# Mutations in an antibody Fv modelled against a DUF3572 protein

A tryptophan one residue from the C terminus is the most distinctive feature of this site on a DUF3572 domain-containing protein from Paracoccaceae. It lies in a loop-like tail, beside a helical surface that mixes charged and hydrophobic side chains. All structures here are computed, so every effect on binding is a prediction and none is a measurement.

Target sequence: MAAAGRNSPTDFAEALALKALEFLSRRGDLLNVFLGSTGMSADDLRARLSDPEVLAAAMDFLMLDDRWVVDFATEAGINPEKILAVRRQLPGGDLPHWT

Starting Fv: VH: QVQLQQSDAELVKPGASVKISCKASGYLFTVYDLHWAKQKPEQGLEWIGYIDPATGSTKYNEKFKGKATLTADKSSSTAYMQLNSLTSEDSAVYFCKRSVRPHWGQGTTLTVSS VL: DIQMTQSPASLSVSVGETVTITCRASENINDRLAWYQQKQGKSPQLLVYAASLRADGVPSRFSGSGSGTQYSLKINSLQSEDFGSYYCQHLNSWPVTFGGGTRLEIK

Here is the predicted structure of the unmutated complex.
Amino acid sequence: MAAAGRNSPTDFAEALALKALEFLSRRGDLLNVFLGSTGMSADDLRARLSDPEVLAAAMDFLMLDDRWVVDFATEAGINPEKILAVRRQLPGGDLPHWT
Amino acid sequence: QVQLQQSDAELVKPGASVKISCKASGYLFTVYDLHWAKQKPEQGLEWIGYIDPATGSTKYNEKFKGKATLTADKSSSTAYMQLNSLTSEDSAVYFCKRSVRPHWGQGTTLTVSS
Amino acid sequence: DIQMTQSPASLSVSVGETVTITCRASENINDRLAWYQQKQGKSPQLLVYAASLRADGVPSRFSGSGSGTQYSLKINSLQSEDFGSYYCQHLNSWPVTFGGGTRLEIK
Repeated sequence: MAAAGRNSPTDFAEALALKALEFLSRRGDLLNVFLGSTGMSADDLRARLSDPEVLAAAMDFLMLDDRWVVDFATEAGINPEKILAVRRQLPGGDLPHWT
Repeated sequence: QVQLQQSDAELVKPGASVKISCKASGYLFTVYDLHWAKQKPEQGLEWIGYIDPATGSTKYNEKFKGKATLTADKSSSTAYMQLNSLTSEDSAVYFCKRSVRPHWGQGTTLTVSS
Repeated sequence: DIQMTQSPASLSVSVGETVTITCRASENINDRLAWYQQKQGKSPQLLVYAASLRADGVPSRFSGSGSGTQYSLKINSLQSEDFGSYYCQHLNSWPVTFGGGTRLEIK
């Protein structure tokens, strides 16, 4: 991944999404469910840590439970109200998330 | 338990406006978009739009621009849809719905009668 | 807008029978399709998302399939609680749109 647009909202969103992956990795049960839901192996994930599509998927997974969102936001030092706007900056953020 | 509790049925005259509410409980209101949909008898569902409750930002189906206005009040965890210039075509059941792992409100029946 | 054409509009069937409901999209929707069940007087309930994935708590007798523009919901060994209306919906782009519905009635 190229490091273009360093002060952009997209750069902030990708950095936060990587922290979300780190949050999930420390919760082994959640990490395994995430990998299963995306069809990735642990090796696939390690190879794709800079892939914006993977980062978007991590945020989607985090948002399945607002309690996980709150816990993550506390660890990351952000207001959980910001999470939805962050998701919008990642690939597919403009697509319907109806389900 | 996640719940979306909608306001009671409305009977109104043509030309009036109505404001339907959707009160959320059991989850953090500002984490998920809240959608609205219309269902007329013997017809399918139509998507009206959504609101981001954290920012107030909205997206509308073009068919409902000018007809519907979506707002949200974070302090009361309540979303609102105002419908203007009502006609008999607006008679329907209206639902609110949370975006992710969806929960639906129970529906609010609007009857526009002359 | 993407049009969703759902068929049949209604079915009259008996408990234990197998039912297939179809939806055709006016363009490729990339498996971004959901199926809902709606009982009389109630809100819709999600059955299937991503064309083939069952929502939590949905019995295995419900299955979704298809790709591109053609999708199906199959209900094996119909139960009495399965009667009601069914809708497909695409989630490929805005606006999301619904099929016209299928009313499933007891024969």

Numbering is sequential along each chain and follows no antibody scheme. Binder residues carry the prefix VH or VL, and unprefixed residues belong to the target. Each variant is compared with the parent sequence, the best design up to that point.

In the starting model, the tail residue Trp98 sits between the two variable domains, touching VH His35, VH Trp47, VH Lys97 and CDR-L3. CDR-H1 lies against Met63, Asp66 and Val69, while VH Asp33 and VH Asp52 form salt bridges with Arg88.

## Variant 1: VH V100Y

VH V100Y, in CDR-H3, ranks better than the starting design. The valine touches only Leu64. The tyrosine instead lies against Asp60, Met63 and His97, hydrogen bonds to Asp60, and makes a main-chain hydrogen bond with His97. Its ring appears long enough to link the helical surface to the tail, with a hydroxyl suited to a carboxylate. This variant becomes the parent sequence.

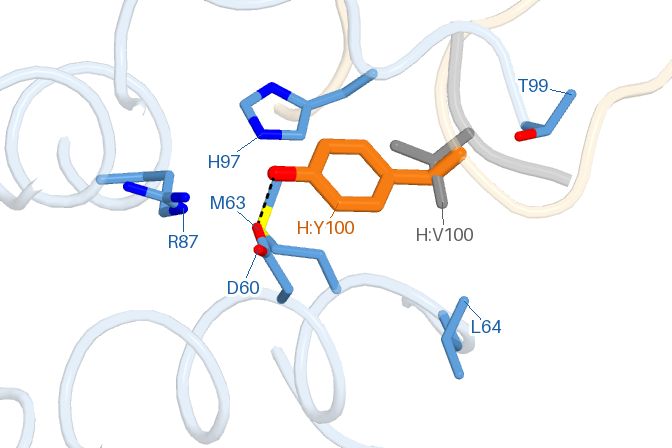
VH V100Y near Asp60, Met63, Leu64 and His97, with the old side chain gray, the new one orange and target residues blue. Only one of the repeated predictions is pictured each time, with dashes for its possible hydrogen bonds; only those that persist from model to model count as bonds in the text.

## Variant 2: VH Y27Q, VH V31N, VH Y100F

With VH Y27Q, VH V31N and VH Y100F, the design ranks far worse. In the parent sequence, VH Tyr27 touches Asp66, and VH Val31 covers Met63, Val69 and Pro80. The variant cannot be placed reliably on the target, so its contacts are unknown. Polar amides in CDR-H1 and the missing hydroxyl at VH position 100 are both plausible costs. The mutations are discarded.

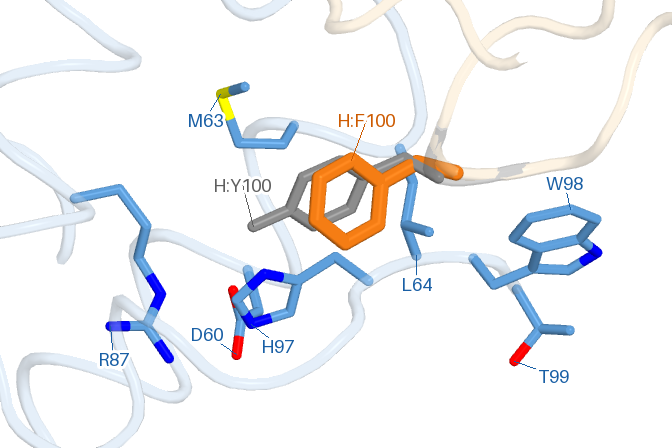
VH Y100F near Asp60, Met63 and His97, with the variant superimposed on the earlier design's pose.

## Variant 3: VH L28T, VH D33E, VL W94Y

The modelled interface improves with VH L28T, VH D33E and VL W94Y. VH Thr28 keeps the main-chain hydrogen bond to Asp66 but gives up the leucine's contact with Pro80. VH Glu33 preserves the salt bridge to Arg88, and VH Tyr50 gains a hydrogen bond to that arginine. In CDR-L3, VL Tyr94 still touches Pro96 but lacks the tryptophan's contacts with Leu95 and the Asp94 backbone. Better engagement of Arg88 may outweigh the losses, although no mutation can be credited alone. All three are carried forward.

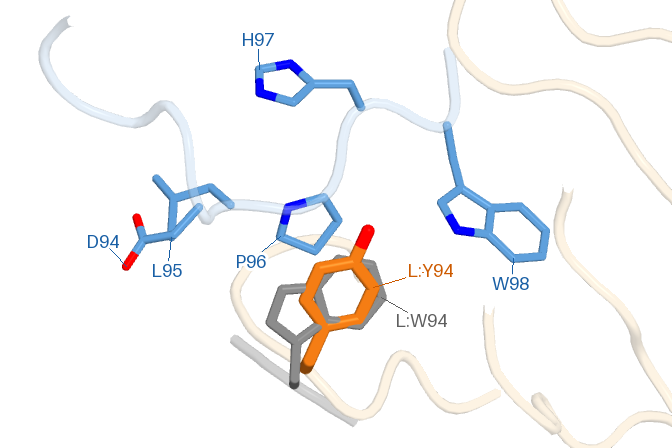
VL W94Y beside Asp94, Leu95 and Pro96.

## Variant 4: VH Y100E

VH Y100E scores far below the parent sequence. The main-chain hydrogen bond with His97 survives, but the ring's packing disappears and a carboxylate now sits near Asp60. Replacing a hydrogen bond with charge repulsion probably explains much of the drop. The tyrosine stays.

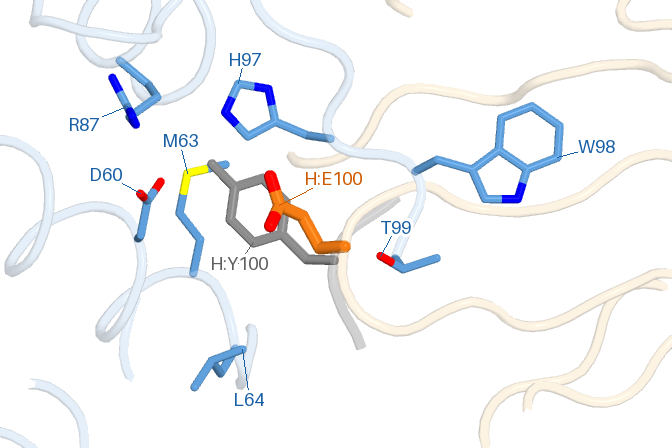
VH Y100E near Asp60, Met63 and His97.

## Variant 5: VH Y32W, VH Y100V, VL L91N

The combination of VH Y32W, VH Y100V and VL L91N comes out far behind in the prediction. VH Tyr32 hydrogen bonds to the backbone at Met63 and Asp66, whereas the tryptophan bonds only to Asp66 and touches Met63 and Val69. VH Val100 reaches only His97. VL Asn91 trades the leucine's Pro96 contact for a hydrogen bond to the Trp98 backbone. Variant 1 suggests that the valine accounts for some of the decline, and none of the mutations is kept.

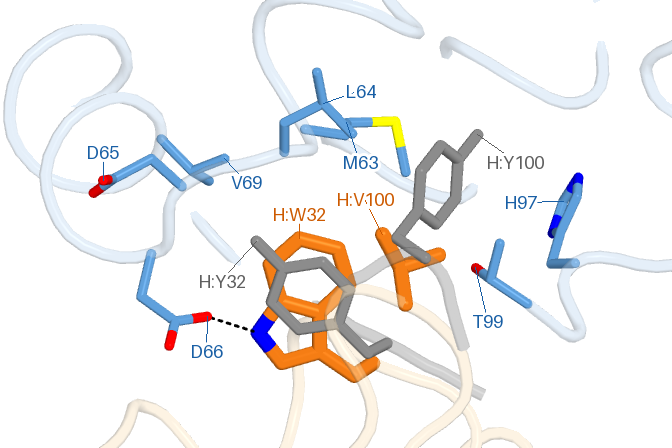
VH Y100V and VH Y32W near Met63, Asp66, Val69 and His97.

## Variant 6: VH Y32D, VH D52S

Pairing VH Y32D with VH D52S is computed to be strongly unfavorable. VH Asp32 loses the tyrosine's packing and hydrogen bonds at Met63 and Asp66. In CDR-H2, VH Ser52 cannot maintain the salt bridge to Arg88. Both short side chains merely graze Leu84, so the helical surface seems to lose anchors in separate places. The parent sequence is retained.

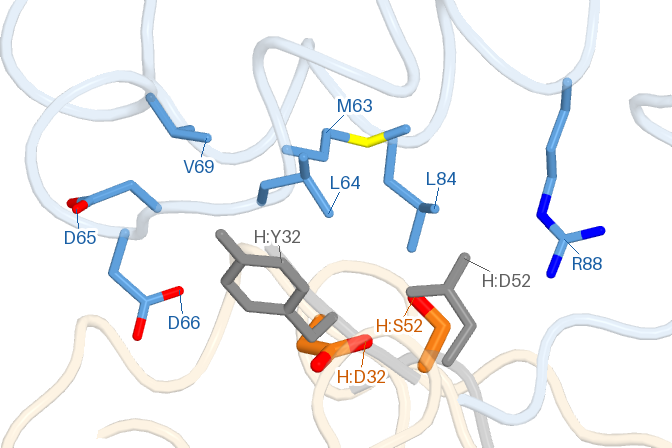
VH Y32D and VH D52S near Met63, Asp66, Leu84 and Arg88.

## Variant 7: VH K97I, VH Y100V, VL V96K

Together, VH K97I, VH Y100V and VL V96K rank worse. VH Lys97 lies against Trp98 and hydrogen bonds to its backbone, while the isoleucine makes no persistent contact. VL Lys96 keeps Pro96 but loses the valine's contact with Trp98, and VH Val100 touches only Leu64. Trp98 also parts from VH Trp47 and VH Trp104, suggesting a disturbed pocket between the domains. The variant is dropped.

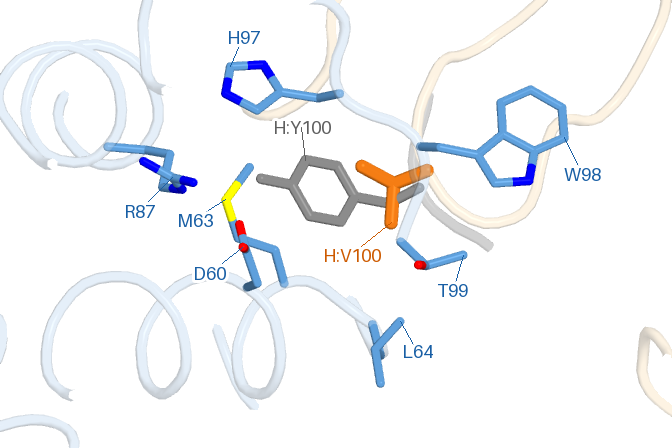
VH Y100V near Asp60, Met63, Leu64 and His97.

## Variant 8: VH K97Y, VH Y100F

The modelled interface deteriorates sharply with VH K97Y and VH Y100F. VH Phe100 reproduces the tyrosine's packing against Asp60, Met63 and His97, without its hydrogen bonds. VH Tyr97 does not engage the target consistently, and Trp98 loses contact with VH His35 and VH Trp47. A rigid ring may be a poor substitute for the flexible lysine, but its cost cannot be separated from that of the phenylalanine. Neither mutation is kept.

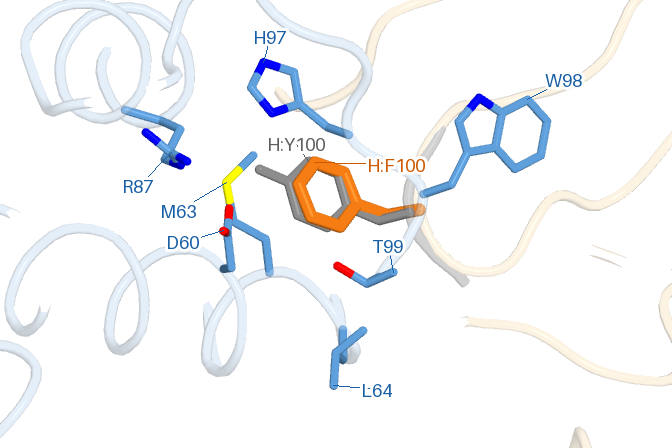
VH Y100F near Asp60, Met63, His97 and Trp98.

## Variant 9: VL S93I

VL S93I ranks about level with the parent sequence. This CDR-L3 serine only brushes Pro96, and the isoleucine is similarly marginal against Leu95 and Pro96. Neighboring VL Tyr94 gains contact with Leu95, to no evident benefit. The serine remains.

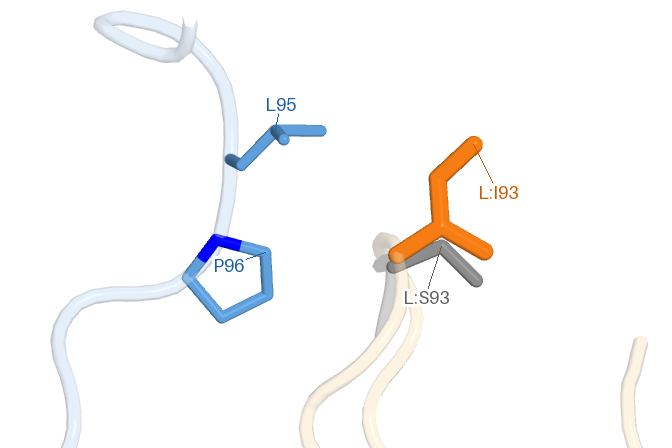
VL S93I beside Leu95 and Pro96.

## Variant 10: VH Y100L

VH Y100L scores below the parent sequence. The leucine retains the contacts with Met63 and His97, including the main-chain hydrogen bond, but no longer engages Asp60. Hydrophobic bulk thus seems to supply only part of what the tyrosine offers, though it costs less than the glutamate of variant 4. The mutation is not adopted.

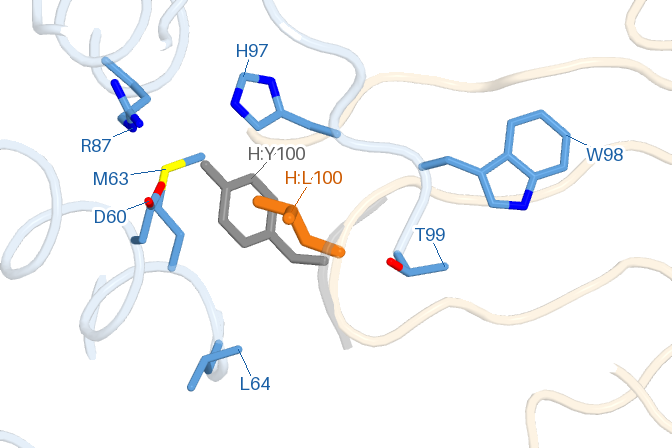
VH Y100L near Asp60, Met63 and His97.

## Variant 11: VL S93H

VL S93H leaves the prediction essentially unchanged. Like the serine, the histidine has only glancing contact with Pro96. Taken with variant 9, this suggests a position too peripheral for side-chain chemistry to matter much. The parent sequence stands.

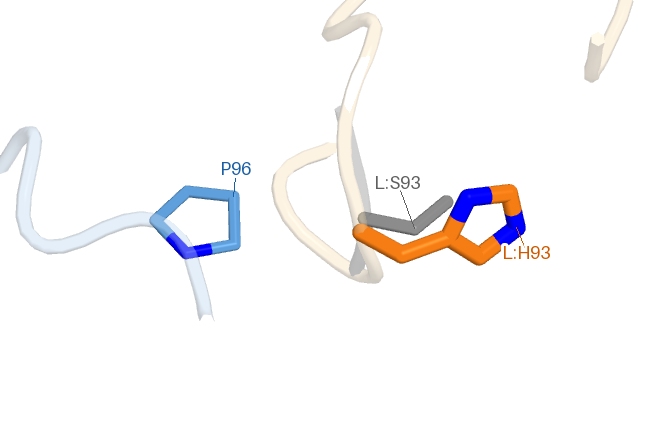
VL S93H beside Pro96.

## Variant 12: VH P102D, VL L91E

VH P102D with VL L91E comes out ahead in the prediction. VL Leu91 offers only nonpolar contact with Pro96 and Trp98. The glutamate lies against Trp98 and Thr99 and hydrogen bonds to the backbone of both, as well as to the Thr99 side chain. VH Pro102 scarcely meets the tail, and the aspartate has no lasting contact with it. Elsewhere, VL Tyr36 replaces VH His35 as a hydrogen-bond partner of Trp98, and VH Arg101 bonds to the Leu64 backbone.

A carboxylate is well suited to the exposed amide and hydroxyl groups of a chain end. However, VH Asp102 could act indirectly through CDR-H3, so the gain belongs to the pair. Both enter the parent sequence.

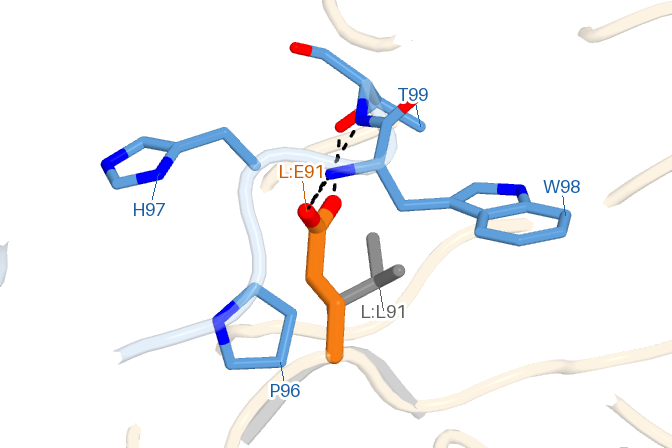
VL L91E near Pro96, Trp98 and Thr99.

## Variant 13: VH Y27F

VH Y27F, in CDR-H1, scores about the same as the parent sequence. Either ring rests against Asp66, so the hydroxyl appears dispensable here. The tyrosine is left in place.

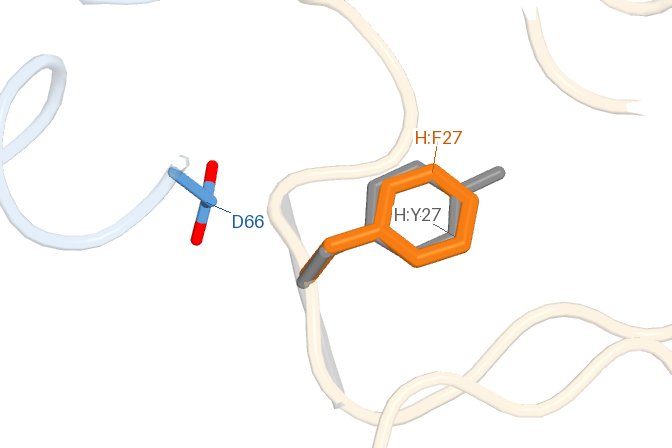
VH Y27F beside Asp66.

## Variant 14: VH K97E, VH Y100D, VL N92H

A design carrying VH K97E, VH Y100D and VL N92H ranks far worse. No dependable binding geometry emerges. In the parent arrangement, the new acids would remove the lysine's hydrogen bond to Trp98 and put negative charge near Asp60, as in variant 4. VL Asn92 lies only at the fringe of Leu95 and Pro96, and the histidine's effect is unknown. All three are discarded.

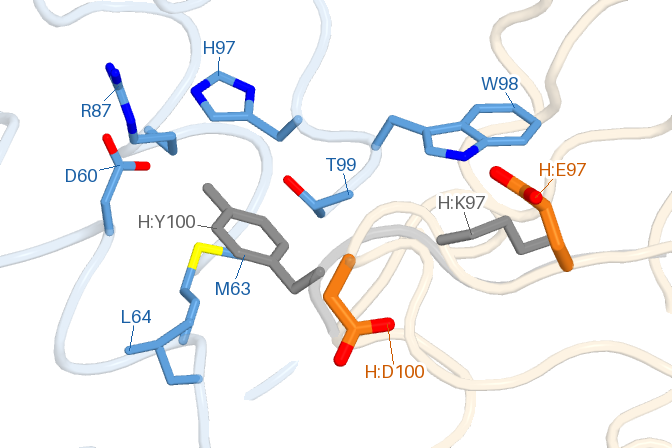
VH Y100D and VH K97E near Asp60, His97 and Trp98, with the variant superimposed on the earlier design's pose.

## Variant 15: VH V31G, VL Y49D, VL Y94M

Introducing VH V31G, VL Y49D and VL Y94M puts the design far behind in the prediction. Glycine removes the packing against Val69 and Pro80. In the framework, VL Asp49 swaps a ring contact with Thr99 for a hydrogen bond, while VL Met94 keeps the contacts with Leu95 and Pro96. The Fv settles in a different position, and VH Tyr32 loses its bonds to the Met63 and Asp66 backbone. A loosened CDR-H1 is one possible cause. The variant is set aside.

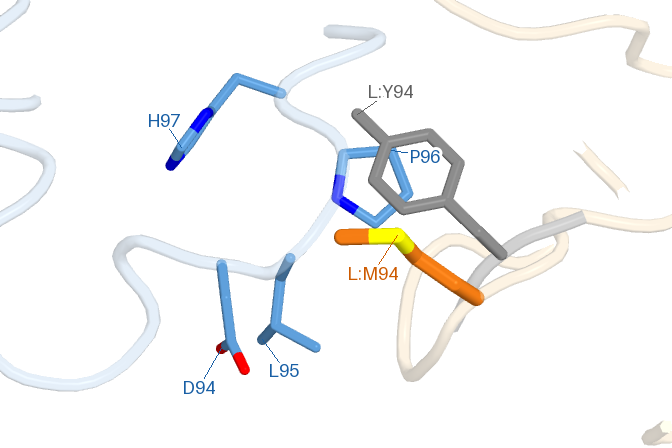
VL Y94M beside Leu95 and Pro96.

## Variant 16: VH K97V, VH Y100I

VH K97V plus VH Y100I scores far below the parent sequence. The binder moves on the target, leaving VH Val97 without a stable partner and VH Ile100 just brushing Pro9. VH Tyr50 and VH Asp52 also lose Arg88. These branched, nonpolar side chains cannot supply the hydrogen bonds that seem to hold CDR-H3 at Trp98 and Asp60. Neither is carried forward.

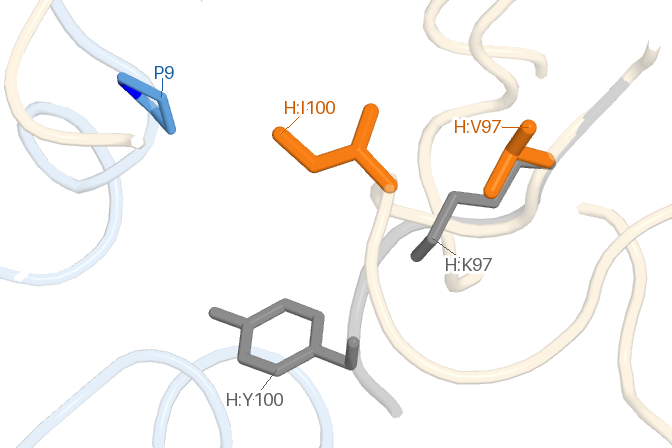
VH Y100I and VH K97V with Pro9, the old binder being superimposed on the new pose.

## Variant 17: VH S99Y, VL Y94F

VH S99Y with VL Y94F is computed to be unfavorable. In CDR-H3, VH Ser99 hardly reaches the tail, whereas the tyrosine touches Pro96, His97 and Trp98 and bonds to the His97 backbone. VL Phe94 preserves the contacts with Leu95 and Pro96. The local gains do not explain the result, but VH Tyr50 loses Arg88 and VH Asp52 loses Leu84, which may outweigh them. The parent sequence is unchanged.

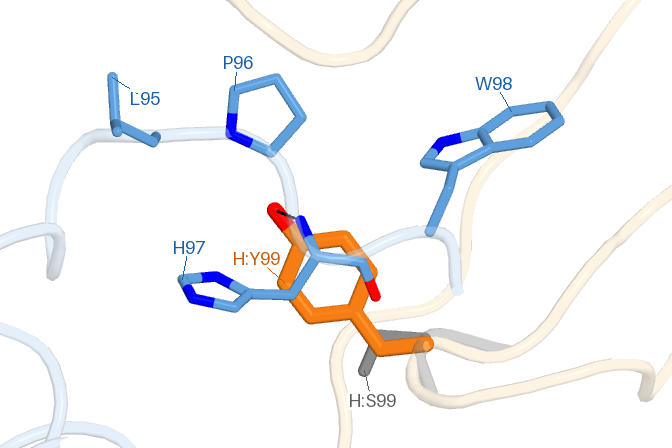
VH S99Y near Pro96, His97 and Trp98.

## Variant 18: VH T30E, VH S99R

The modelled interface deteriorates with VH T30E and VH S99R. VH Glu30 keeps the threonine's contact with Glu81 but brings acid against acid. VH Arg99 touches His97 and bonds to the Leu95 and Pro96 backbone, yet approaches Arg88. Trp98 meanwhile loses VL Tyr36 and VL Gln89. Repulsion at either site could contribute, as could bulk at VH position 99. Both mutations are dropped.

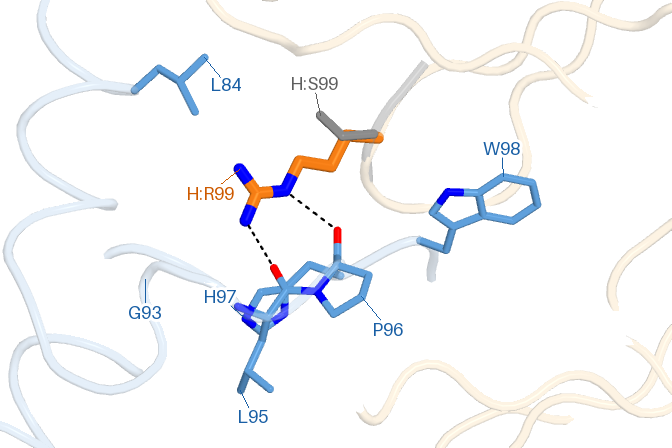
VH S99R near Leu95, Pro96 and His97.

## Final design

Variant 12 is the best design overall and ranks far better than the start, with a confidently predicted interface. It carries VH L28T, VH D33E, VH V100Y, VH P102D, VL L91E and VL W94Y.

Final Fv: VH: QVQLQQSDAELVKPGASVKISCKASGYTFTVYELHWAKQKPEQGLEWIGYIDPATGSTKYNEKFKGKATLTADKSSSTAYMQLNSLTSEDSAVYFCKRSYRDHWGQGTTLTVSS VL: DIQMTQSPASLSVSVGETVTITCRASENINDRLAWYQQKQGKSPQLLVYAASLRADGVPSRFSGSGSGTQYSLKINSLQSEDFGSYYCQHENSYPVTFGGGTRLEIK

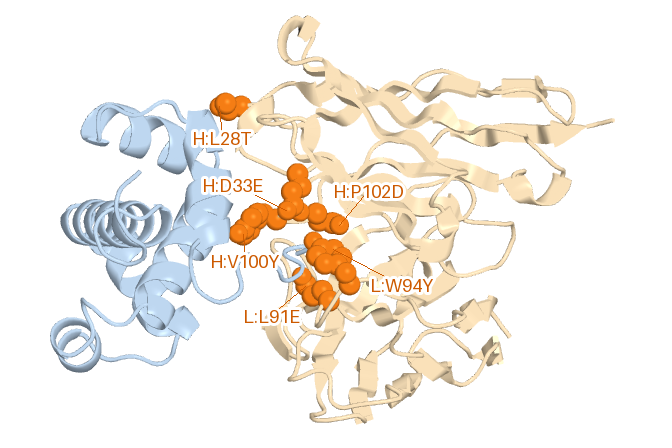
The final complex, with the target pale blue, the binder pale orange and side chains that differ from the start as orange spheres.

## What the predictions favor at this site

The predictions favor a binder that encloses Trp98 while gripping the neighboring helices. The clearest preference is for tyrosine at VH position 100, which spans Met63 and His97 and hydrogen bonds to Asp60. Valine, leucine and glutamate each do worse in direct comparisons.

The remaining preferences rest mainly on contacts and combined mutations. Trp98 is best accommodated by a largely aromatic pocket that includes VH His35, VH Trp47, VH Trp104, VL Tyr36 and VL Phe98, with a small hydrophobic residue at VL position 96. The tail's polar groups are met by VH Lys97 and by VL Glu91, the latter introduced alongside VH Asp102. On the helices, the models favor VH Val31 against Val69 and Pro80, and VH Tyr32 against the Met63 and Asp66 backbone. Acids at VH positions 33 and 52 pair with Arg88, supported by VH Tyr50, and VH Lys74 pairs with Glu81.

VL position 93 tolerates varied side chains, and VH position 27 accepts either tyrosine or phenylalanine. The predictions argue against acids near Asp60 or Glu81, positive charge near Arg88, replacement of VH Lys97, shortening of VH Val31 or VH Tyr32, and large residues at VH position 99.